Reshaping a minibinder against a thioredoxin family protein

A tyrosine on one helix of the target, a thioredoxin family protein, offered its broad ring to a 66-residue minibinder. A methionine, a proline and lysines lay along the same helix. All structures and effects described here were predicted by a structural model and, though plausible, remain unverified by experiment.

Target sequence: MNFKTIALTFVLCSTSLLLAHPTYLTSVEKYNSLFNSSKPMITMYTSPSCGPCMQMKPDFYKASNTHTDISFCLVEINKPEMKDLTQRLQIQSIPTIILSCDGKIIARTRGRLTKRELEQEITQFKDALAQRSKKSQETTKKLVPSADKNVKKAPVVRK

Starting binder: SLEETFLSYFDYLRDEFREMGISRRQIREVERIVRLVEQGRATPASLRRFIALMDRTYREWSIANN

Structure prediction before any mutation:
Amino acid sequence: MNFKTIALTFVLCSTSLLLAHPTYLTSVEKYNSLFNSSKPMITMYTSPSCGPCMQMKPDFYKASNTHTDISFCLVEINKPEMKDLTQRLQIQSIPTIILSCDGKIIARTRGRLTKRELEQEITQFKDALAQRSKKSQETTKKLVPSADKNVKKAPVVRK
Amino acid sequence: SLEETFLSYFDYLRDEFREMGISRRQIREVERIVRLVEQGRATPASLRRFIALMDRTYREWSIANN
């Protein structure tokens, strides 16, 4: 039954929509909208002149087709319109991956990831989100290893 | 490696090259590099050039369609 659910949804939405291509963000307003939404988000900080970024991008693109429950986005640090964001986040090297949900940063990884390392980060991200929901019910914070400090208990903040 | 990166880009984009606006001549050039990689004869300069082409093509398409 599980394959029919996923495959039928993809067919109904057409092939282009089913290949949920990562989005290059060109405004901080669009970034903020996605960052504050309840859908988990992965943002890769990059530039066209970055060799290790180029090596990572195909794996990042393919992961977006597998993990359709996550928004995959790219931000180019060389774009002036994104400078306020990248300075606020203190992006000091590229590639950098930031994993976030509900207006909170859950994890950050600096440097090129292999395909396997990227999938491991995504799996750990999903596990952290699931465990935070359970631990929010138990009101405990001692198990927040890679996502640190940024434990969210509340759902989306009104703003 | 550069070869793995090039092949990964090609594999991801191959079915969408025309939709993304890459020219038929450029597609033939990319396919030629695929064959050189299979023969162990692709140069790093050619791999970097065509990785950059494919990345720029996708990036421009993504921005235009968002």
């Amino acid at each position: 039954m599980n394959f029919k659910t996923i495959a039928l949804t993809f067919v109904l939405c057409s092939t282009s929509l089913l290949l949920a291509h990562p989005t290059y963000l060109t405004s901080v307003e669009k970034y903020n909208s996605l960052f504050n939404s309840s859908k988990p988000m992965i943002t890769m900080y990059t530039s066209p002149s970055c060799g290790p970024c180029m090596q990572m991008k195909p794996d990042f693109y393919k992961a977006s087709n597998t993990h359709t429950d996550i928004s995959f986005c790219l931000v180019e640090i060389n774009k002036p319109e994104m400078k306020d964001l990248t300075q606020r986040l203190q992006i000091q090297s590229i590639p950098t991956i930031i994993l976030s949900c509900d207006g909170k940063i859950i994890a950050r990884t600096r440097g090129r990831l292999t395909k396997r390392e990227l999938e491991q980060e995504i799996t750990q991200f999903k596990d952290a989100l699931a465990q935070r929901s359970k631990k929010s019910q138990e009101t405990t914070k001692k198990l927040v290893p890679s996502a640190d400090k940024n434990v969210k208990k509340a759902p989306v903040v009104r703003k | 490696s550069l070869e793995e990166t090039f092949l990964s880009y090609f594999d991801y984009l191959r079915d969408e090259f025309r939709e993304m606006g890459i020219s038929r001549r450029q597609i033939r050039e990319v396919e030629r590099i695929v064959r050189l990689v299979e023969q162990g004869r692709a140069t790093p300069a050619s791999l970097r050039r065509f990785i950059a082409l494919m990345d720029r093509t996708y990036r421009e398409w993504s921005i235009a369609n968002n």

The binder's first helix lay against target Gln55, Pro58 and Lys62, and its third ran from target Met54 and Lys57 across to Tyr24 and Glu76. Both met that tyrosine, Tyr61. Each change was made to the working design, meaning the best binder so far.

The first design put serine in place of binder Tyr9. Its predicted binding seemed far weaker than at the start. The tyrosine, on the first helix, had rested on target Pro58, whereas serine left no reliable bound arrangement. A small polar side chain probably could not cover the proline's nonpolar ring.

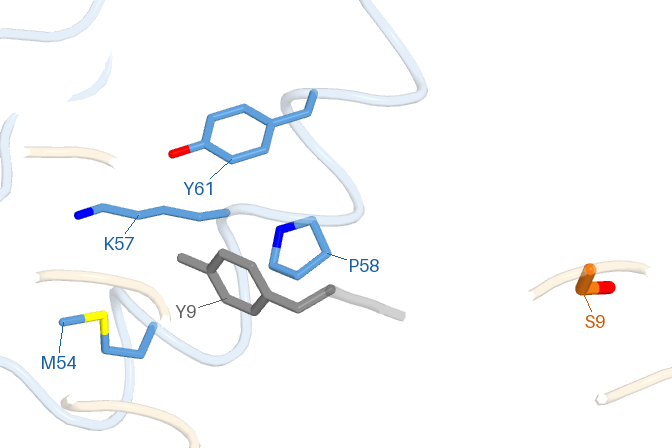
Serine (orange) in place of Tyr9 (gray), overlaid on the earlier pose, with target Met54, Lys57, Pro58 and Tyr61 in blue. Each close-up shows one of several predicted models, with close polar atoms joined by dashes; the description keeps to bonds found in a majority of the models.

Phenylalanine in place of binder Tyr9 could be thought of as an upgrade to predicted binding. The ring kept target Pro58 and also reached Met54 and Lys57. Without the hydroxyl, it presumably settled better among their nonpolar atoms, including the lysine's carbon chain. Phe9 entered the working design.

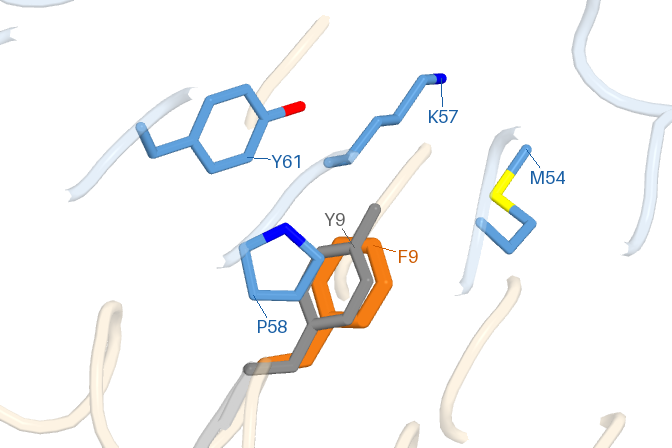
Phenylalanine in place of Tyr9, with target Met54, Lys57, Pro58 and Tyr61.

With leucine in place of binder Phe9, modelled affinity was far lower than the working design's. Leucine touched target Pro58 and Tyr61 but gave up Met54 and Lys57. Being hydrophobic was apparently not enough without the reach of a flat ring.

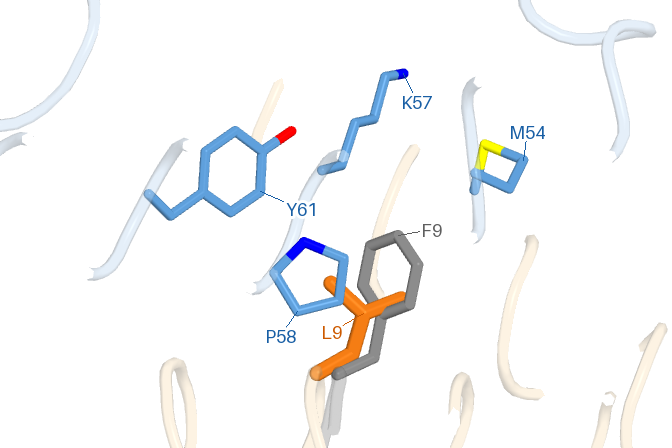
Leucine in place of Phe9, with target Met54, Lys57, Pro58 and Tyr61.

Benchmarked against the working design, asparagine in place of binder Asp55 ranked far lower for predicted binding. This third-helix aspartate had touched target Met54 and formed a salt bridge with Lys57, while the variant could not be placed with confidence. Asparagine is similar in size but neutral, which pointed to the charge as the important feature.

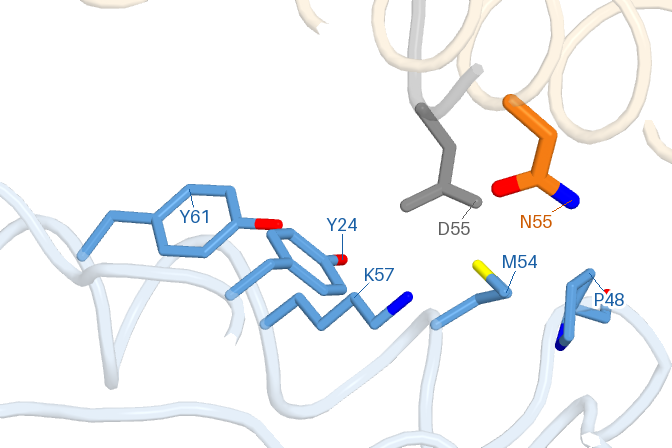
Asparagine in place of Asp55, overlaid on the earlier pose, with target Met54 and Lys57.

With phenylalanine in place of binder Tyr12 and aspartate in place of Ile63, computed binding seemed far weaker. On the first helix, Phe12 still lay against target Tyr61 and Lys62. On the third, Asp63 lost the isoleucine's hold on target Tyr24 and Thr26, and nearby hydrogen bonds to the target backbone disappeared. Lost nonpolar packing was a plausible cause, but neither change was tested alone.

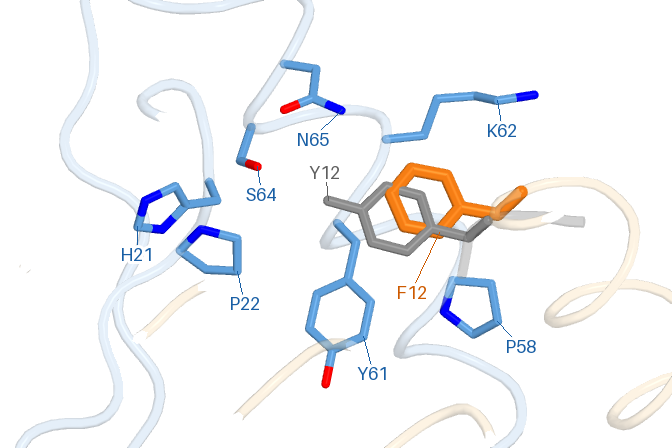
Phenylalanine in place of Tyr12, with target Tyr61, Lys62 and Asn65.

Methionine in place of binder Tyr58 amounted to a roughly neutral change for predicted binding and was not kept. This third-helix position held on to target Tyr61 but lost Tyr24 and a hydrogen bond to the Pro22 backbone, suggesting that Tyr61 was its more important partner.

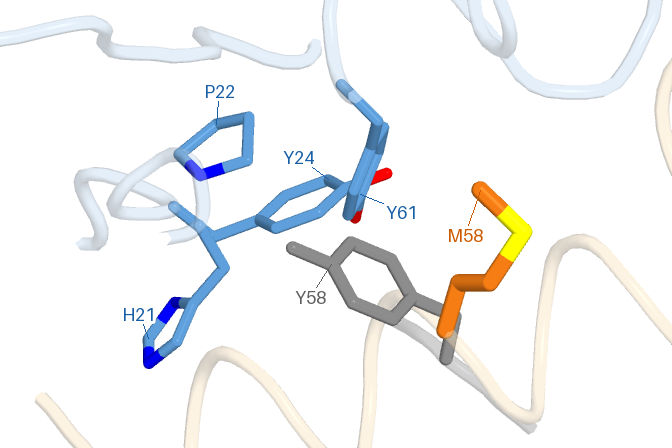
Methionine in place of Tyr58, with target Pro22, Tyr24 and Tyr61.

For serine in place of binder Glu16 together with aspartate in place of Asn66, expected affinity was higher. Loop position 16 had no lasting target contact before or after. At the binder's tip, Asn66 had touched target Thr23 and bonded to the Tyr24 backbone, whereas Asp66, a good acceptor, hydrogen-bonded to Thr23. Binder Tyr12 also gained a hydrogen bond to target Asn65, although binder Tyr58 and Ser62 lost theirs to the target backbone. The credit could not be divided, and both changes joined the working design.

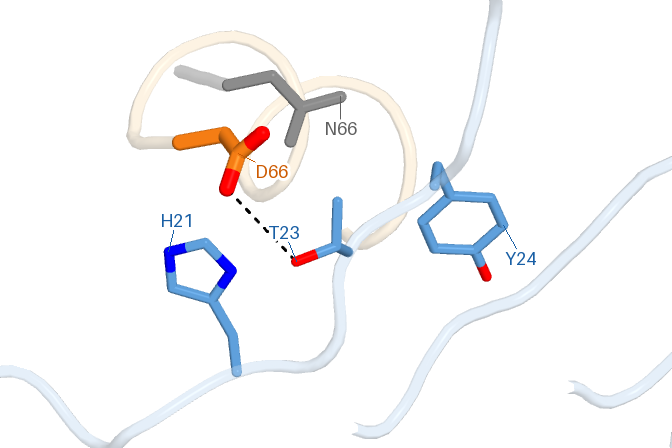
Aspartate in place of Asn66, with target His21, Thr23 and Tyr24.

Against this new working design, isoleucine in place of binder Tyr58 ranked lower for modelled binding. It kept target Tyr61 and lost Pro22, and binder Tyr12 let go of target Asn65. Methionine had managed with Tyr61 alone, so isoleucine's shorter, branched shape may have been the difficulty.

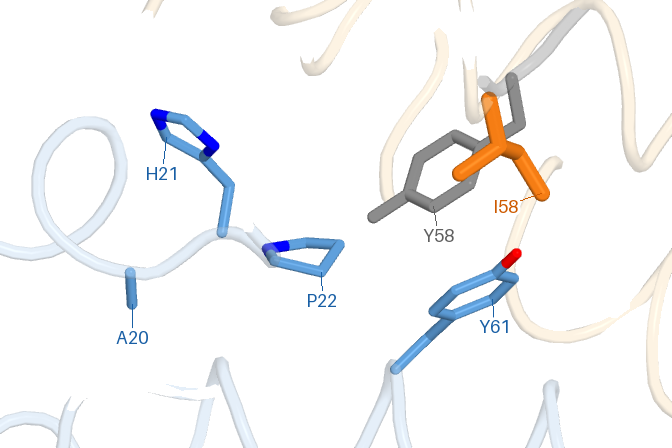
Isoleucine in place of Tyr58, with target Pro22 and Tyr61.

With glutamine in place of binder Ala52, predicted binding seemed about level with the working design. The third-helix alanine had made no regular contact, while glutamine hydrogen-bonded to the backbone of target Pro48. Such a bond may only repay the cost of displacing water. Alanine stayed.

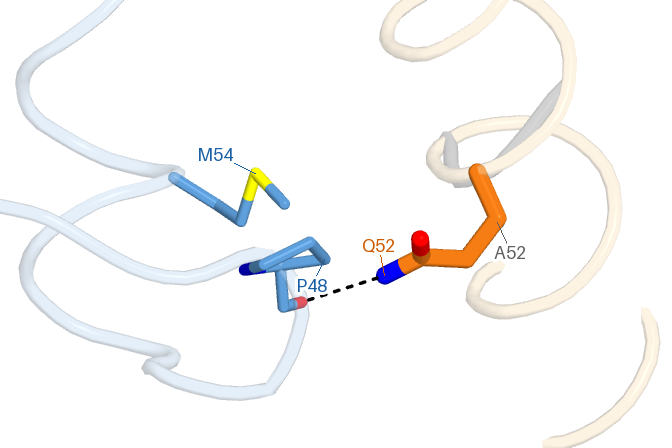
Glutamine in place of Ala52, with target Pro48 and Met54.

Aspartate in place of binder Ser62 plus glutamate in place of Ile63 was a large downgrade to computed binding. Both original residues, late in the third helix, had leaned on target Tyr24, and the serine on His21 too. No dependable pose emerged, perhaps because adjacent negative charges were costly to bury against those rings.

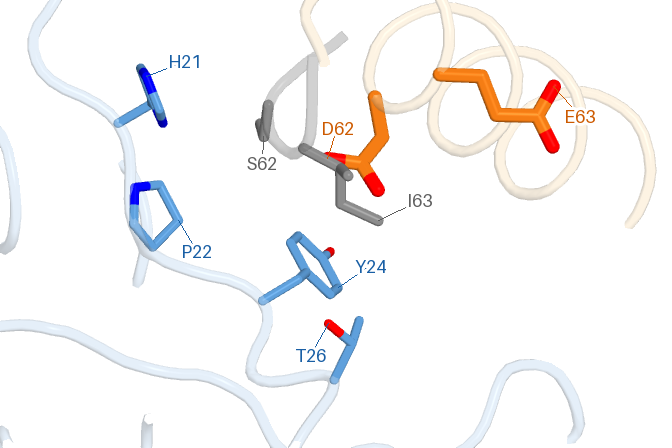
Aspartate and glutamate in place of Ser62 and Ile63, overlaid on the earlier pose, with target His21, Tyr24 and Thr26.

With phenylalanine in place of the binder's own Met54 and aspartate in place of Ser62, predicted affinity was lower. Phe54 reached target Tyr61 from a previously idle third-helix position, and Asp62 traded packing on target His21 and Tyr24 for a hydrogen bond to the Tyr24 backbone. The binder shifted, pulling Thr5 and Phe9 off target Met54, which may have outweighed the gains.

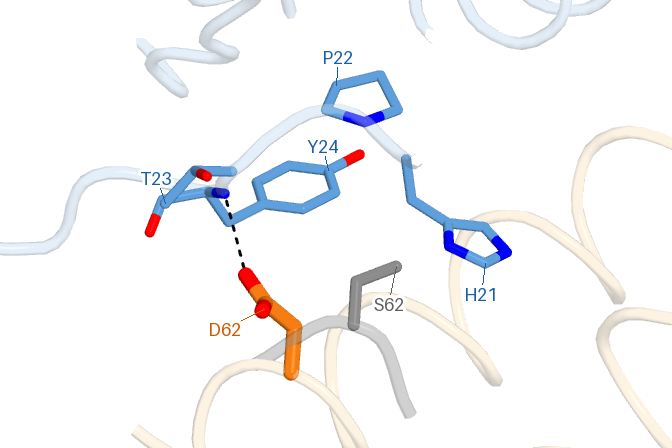
Aspartate in place of Ser62, with target His21 and Tyr24.

Compared with the working design, glycine in place of binder Tyr58 ranked far lower for predicted binding. The ring had covered target Pro22 and Tyr61, and without it the binder's placement became uncertain. Glycine probably left a gap and may also have loosened the helix.

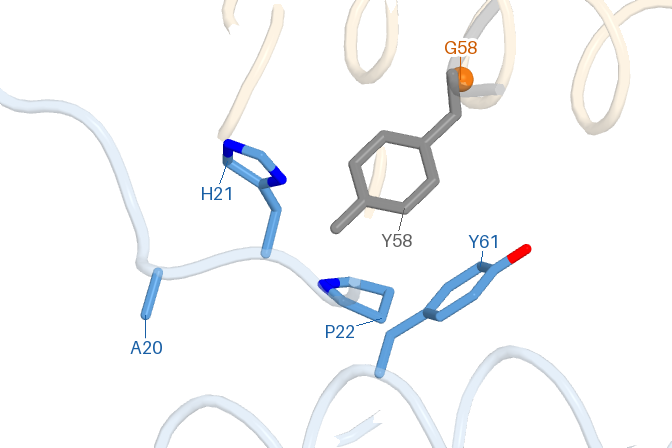
Glycine in place of Tyr58, overlaid on the earlier pose, with target Pro22 and Tyr61.

When glutamine in place of binder Ala52 accompanied aspartate in place of Ser62, modelled binding seemed far weaker, and no trustworthy pose resulted. Glutamine alone had been neutral, so suspicion fell on the aspartate, which put a charge where serine had fitted against target His21 and Tyr24.

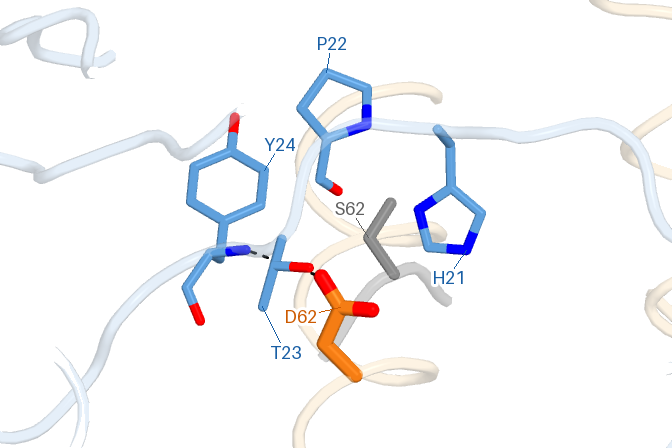
Aspartate in place of Ser62, with target His21, Pro22, Thr23 and Tyr24.

Tryptophan in place of binder Asp11 with methionine in place of Tyr58 counted as a large downgrade to expected binding. The complex could not be modelled convincingly. Since Met58 had been tolerated in an earlier working design, the likelier cause was swapping the first helix's salt bridge to target Lys62 for a bulky, uncharged ring.

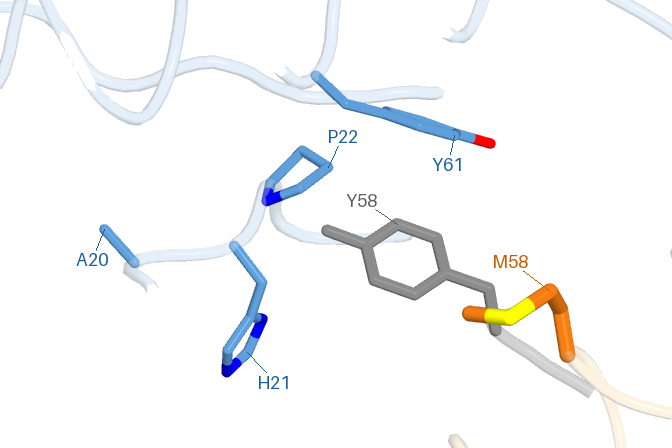
Methionine in place of Tyr58, overlaid on the earlier pose, with target Pro22 and Tyr61.

For asparagine in place of binder Glu19 and aspartate in place of Arg59, computed affinity was far lower. The loop glutamate had touched target Leu18, while the third-helix arginine had lain on target Tyr24 and paired with Glu76. The variant found no clear placement. Repulsion from target Glu76 may have contributed, despite the positive Lys79 nearby.

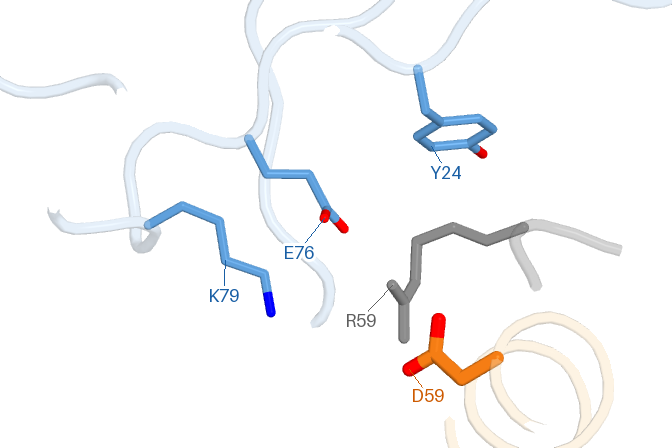
Aspartate in place of Arg59, overlaid on the earlier pose, with target Tyr24, Glu76 and Lys79.

Set against the working design, leucine in place of binder Tyr12 with glutamine in place of Asp66 ranked lower for predicted binding. Leucine packed against target Pro58, Tyr61 and Lys62 but could not hydrogen-bond to Asn65. Gln66 bonded to the target's Tyr24 backbone instead of Thr23. The pose also moved, separating binder Phe9 from target Lys57, so no single cause stood out.

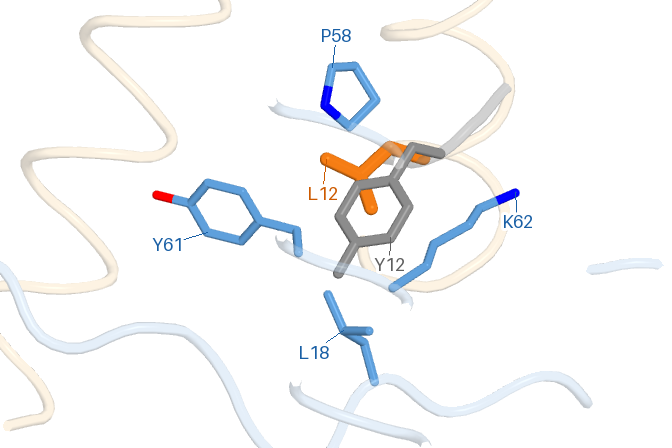
Leucine in place of Tyr12, the old binder overlaid on the new pose, with target Pro58, Tyr61 and Lys62.

With phenylalanine in place of binder Tyr58, modelled binding seemed about level. The ring still met target Pro22 and Tyr61, suggesting that the hydroxyl added little here. The working design kept its tyrosine.

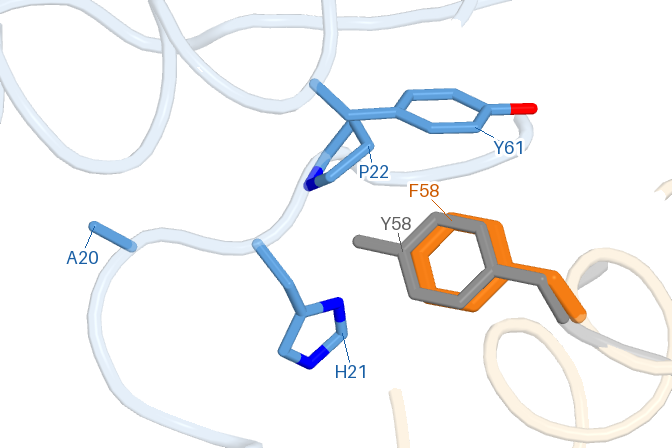
Phenylalanine in place of Tyr58, with target Pro22 and Tyr61.

Methionine in place of binder Tyr12 plus tyrosine in place of Arg59 was a downgrade to predicted binding. Met12 touched target Pro58 and Tyr61 but lost Lys62 and the bond to Asn65. Tyr59 lay against target Tyr24, Glu76 and Lys79 without a salt bridge. Both changes exchanged a polar interaction for packing, and either could have been responsible.

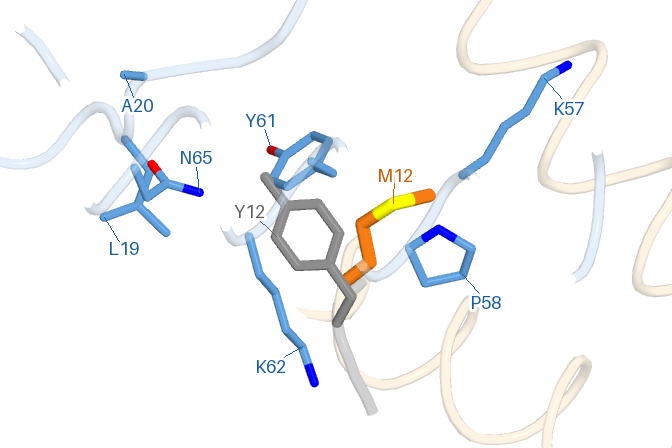
Methionine in place of Tyr12, with target Pro58, Tyr61, Lys62 and Asn65.

The best design overall carried Phe9, Ser16 and Asp66, and ranked far above the start for predicted binding.

Final binder: SLEETFLSFFDYLRDSFREMGISRRQIREVERIVRLVEQGRATPASLRRFIALMDRTYREWSIAND

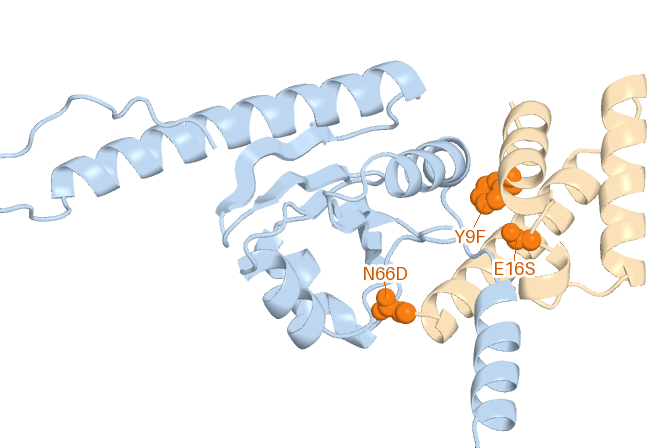
The final complex, with the target pale blue, the binder pale orange and side chains that differ from the start as orange spheres.

On the binder's first helix, the predictions favored phenylalanine at position 9, against target Met54, Lys57 and Pro58, over tyrosine and especially leucine or serine. On the third, they favored an aromatic ring or flexible methionine at 58 against target Tyr61, and aspartate at 55 opposite target Lys57. Less directly, paired changes supported binder Asp11 and Arg59 opposite target Lys62 and Glu76, binder Tyr12 beside target Tyr61 and Asn65, and a small serine at 62 and nonpolar isoleucine at 63 against target Tyr24. Binder Ser16 and Asp66 were favored as a pair.

The predictions argued against glycine or isoleucine at binder position 58, designs with acids at 62 or 63, and designs that gave up a salt bridge. Overall, they favored well-fitted rings flanked by matching charges, and an added contact alone did not guarantee a gain.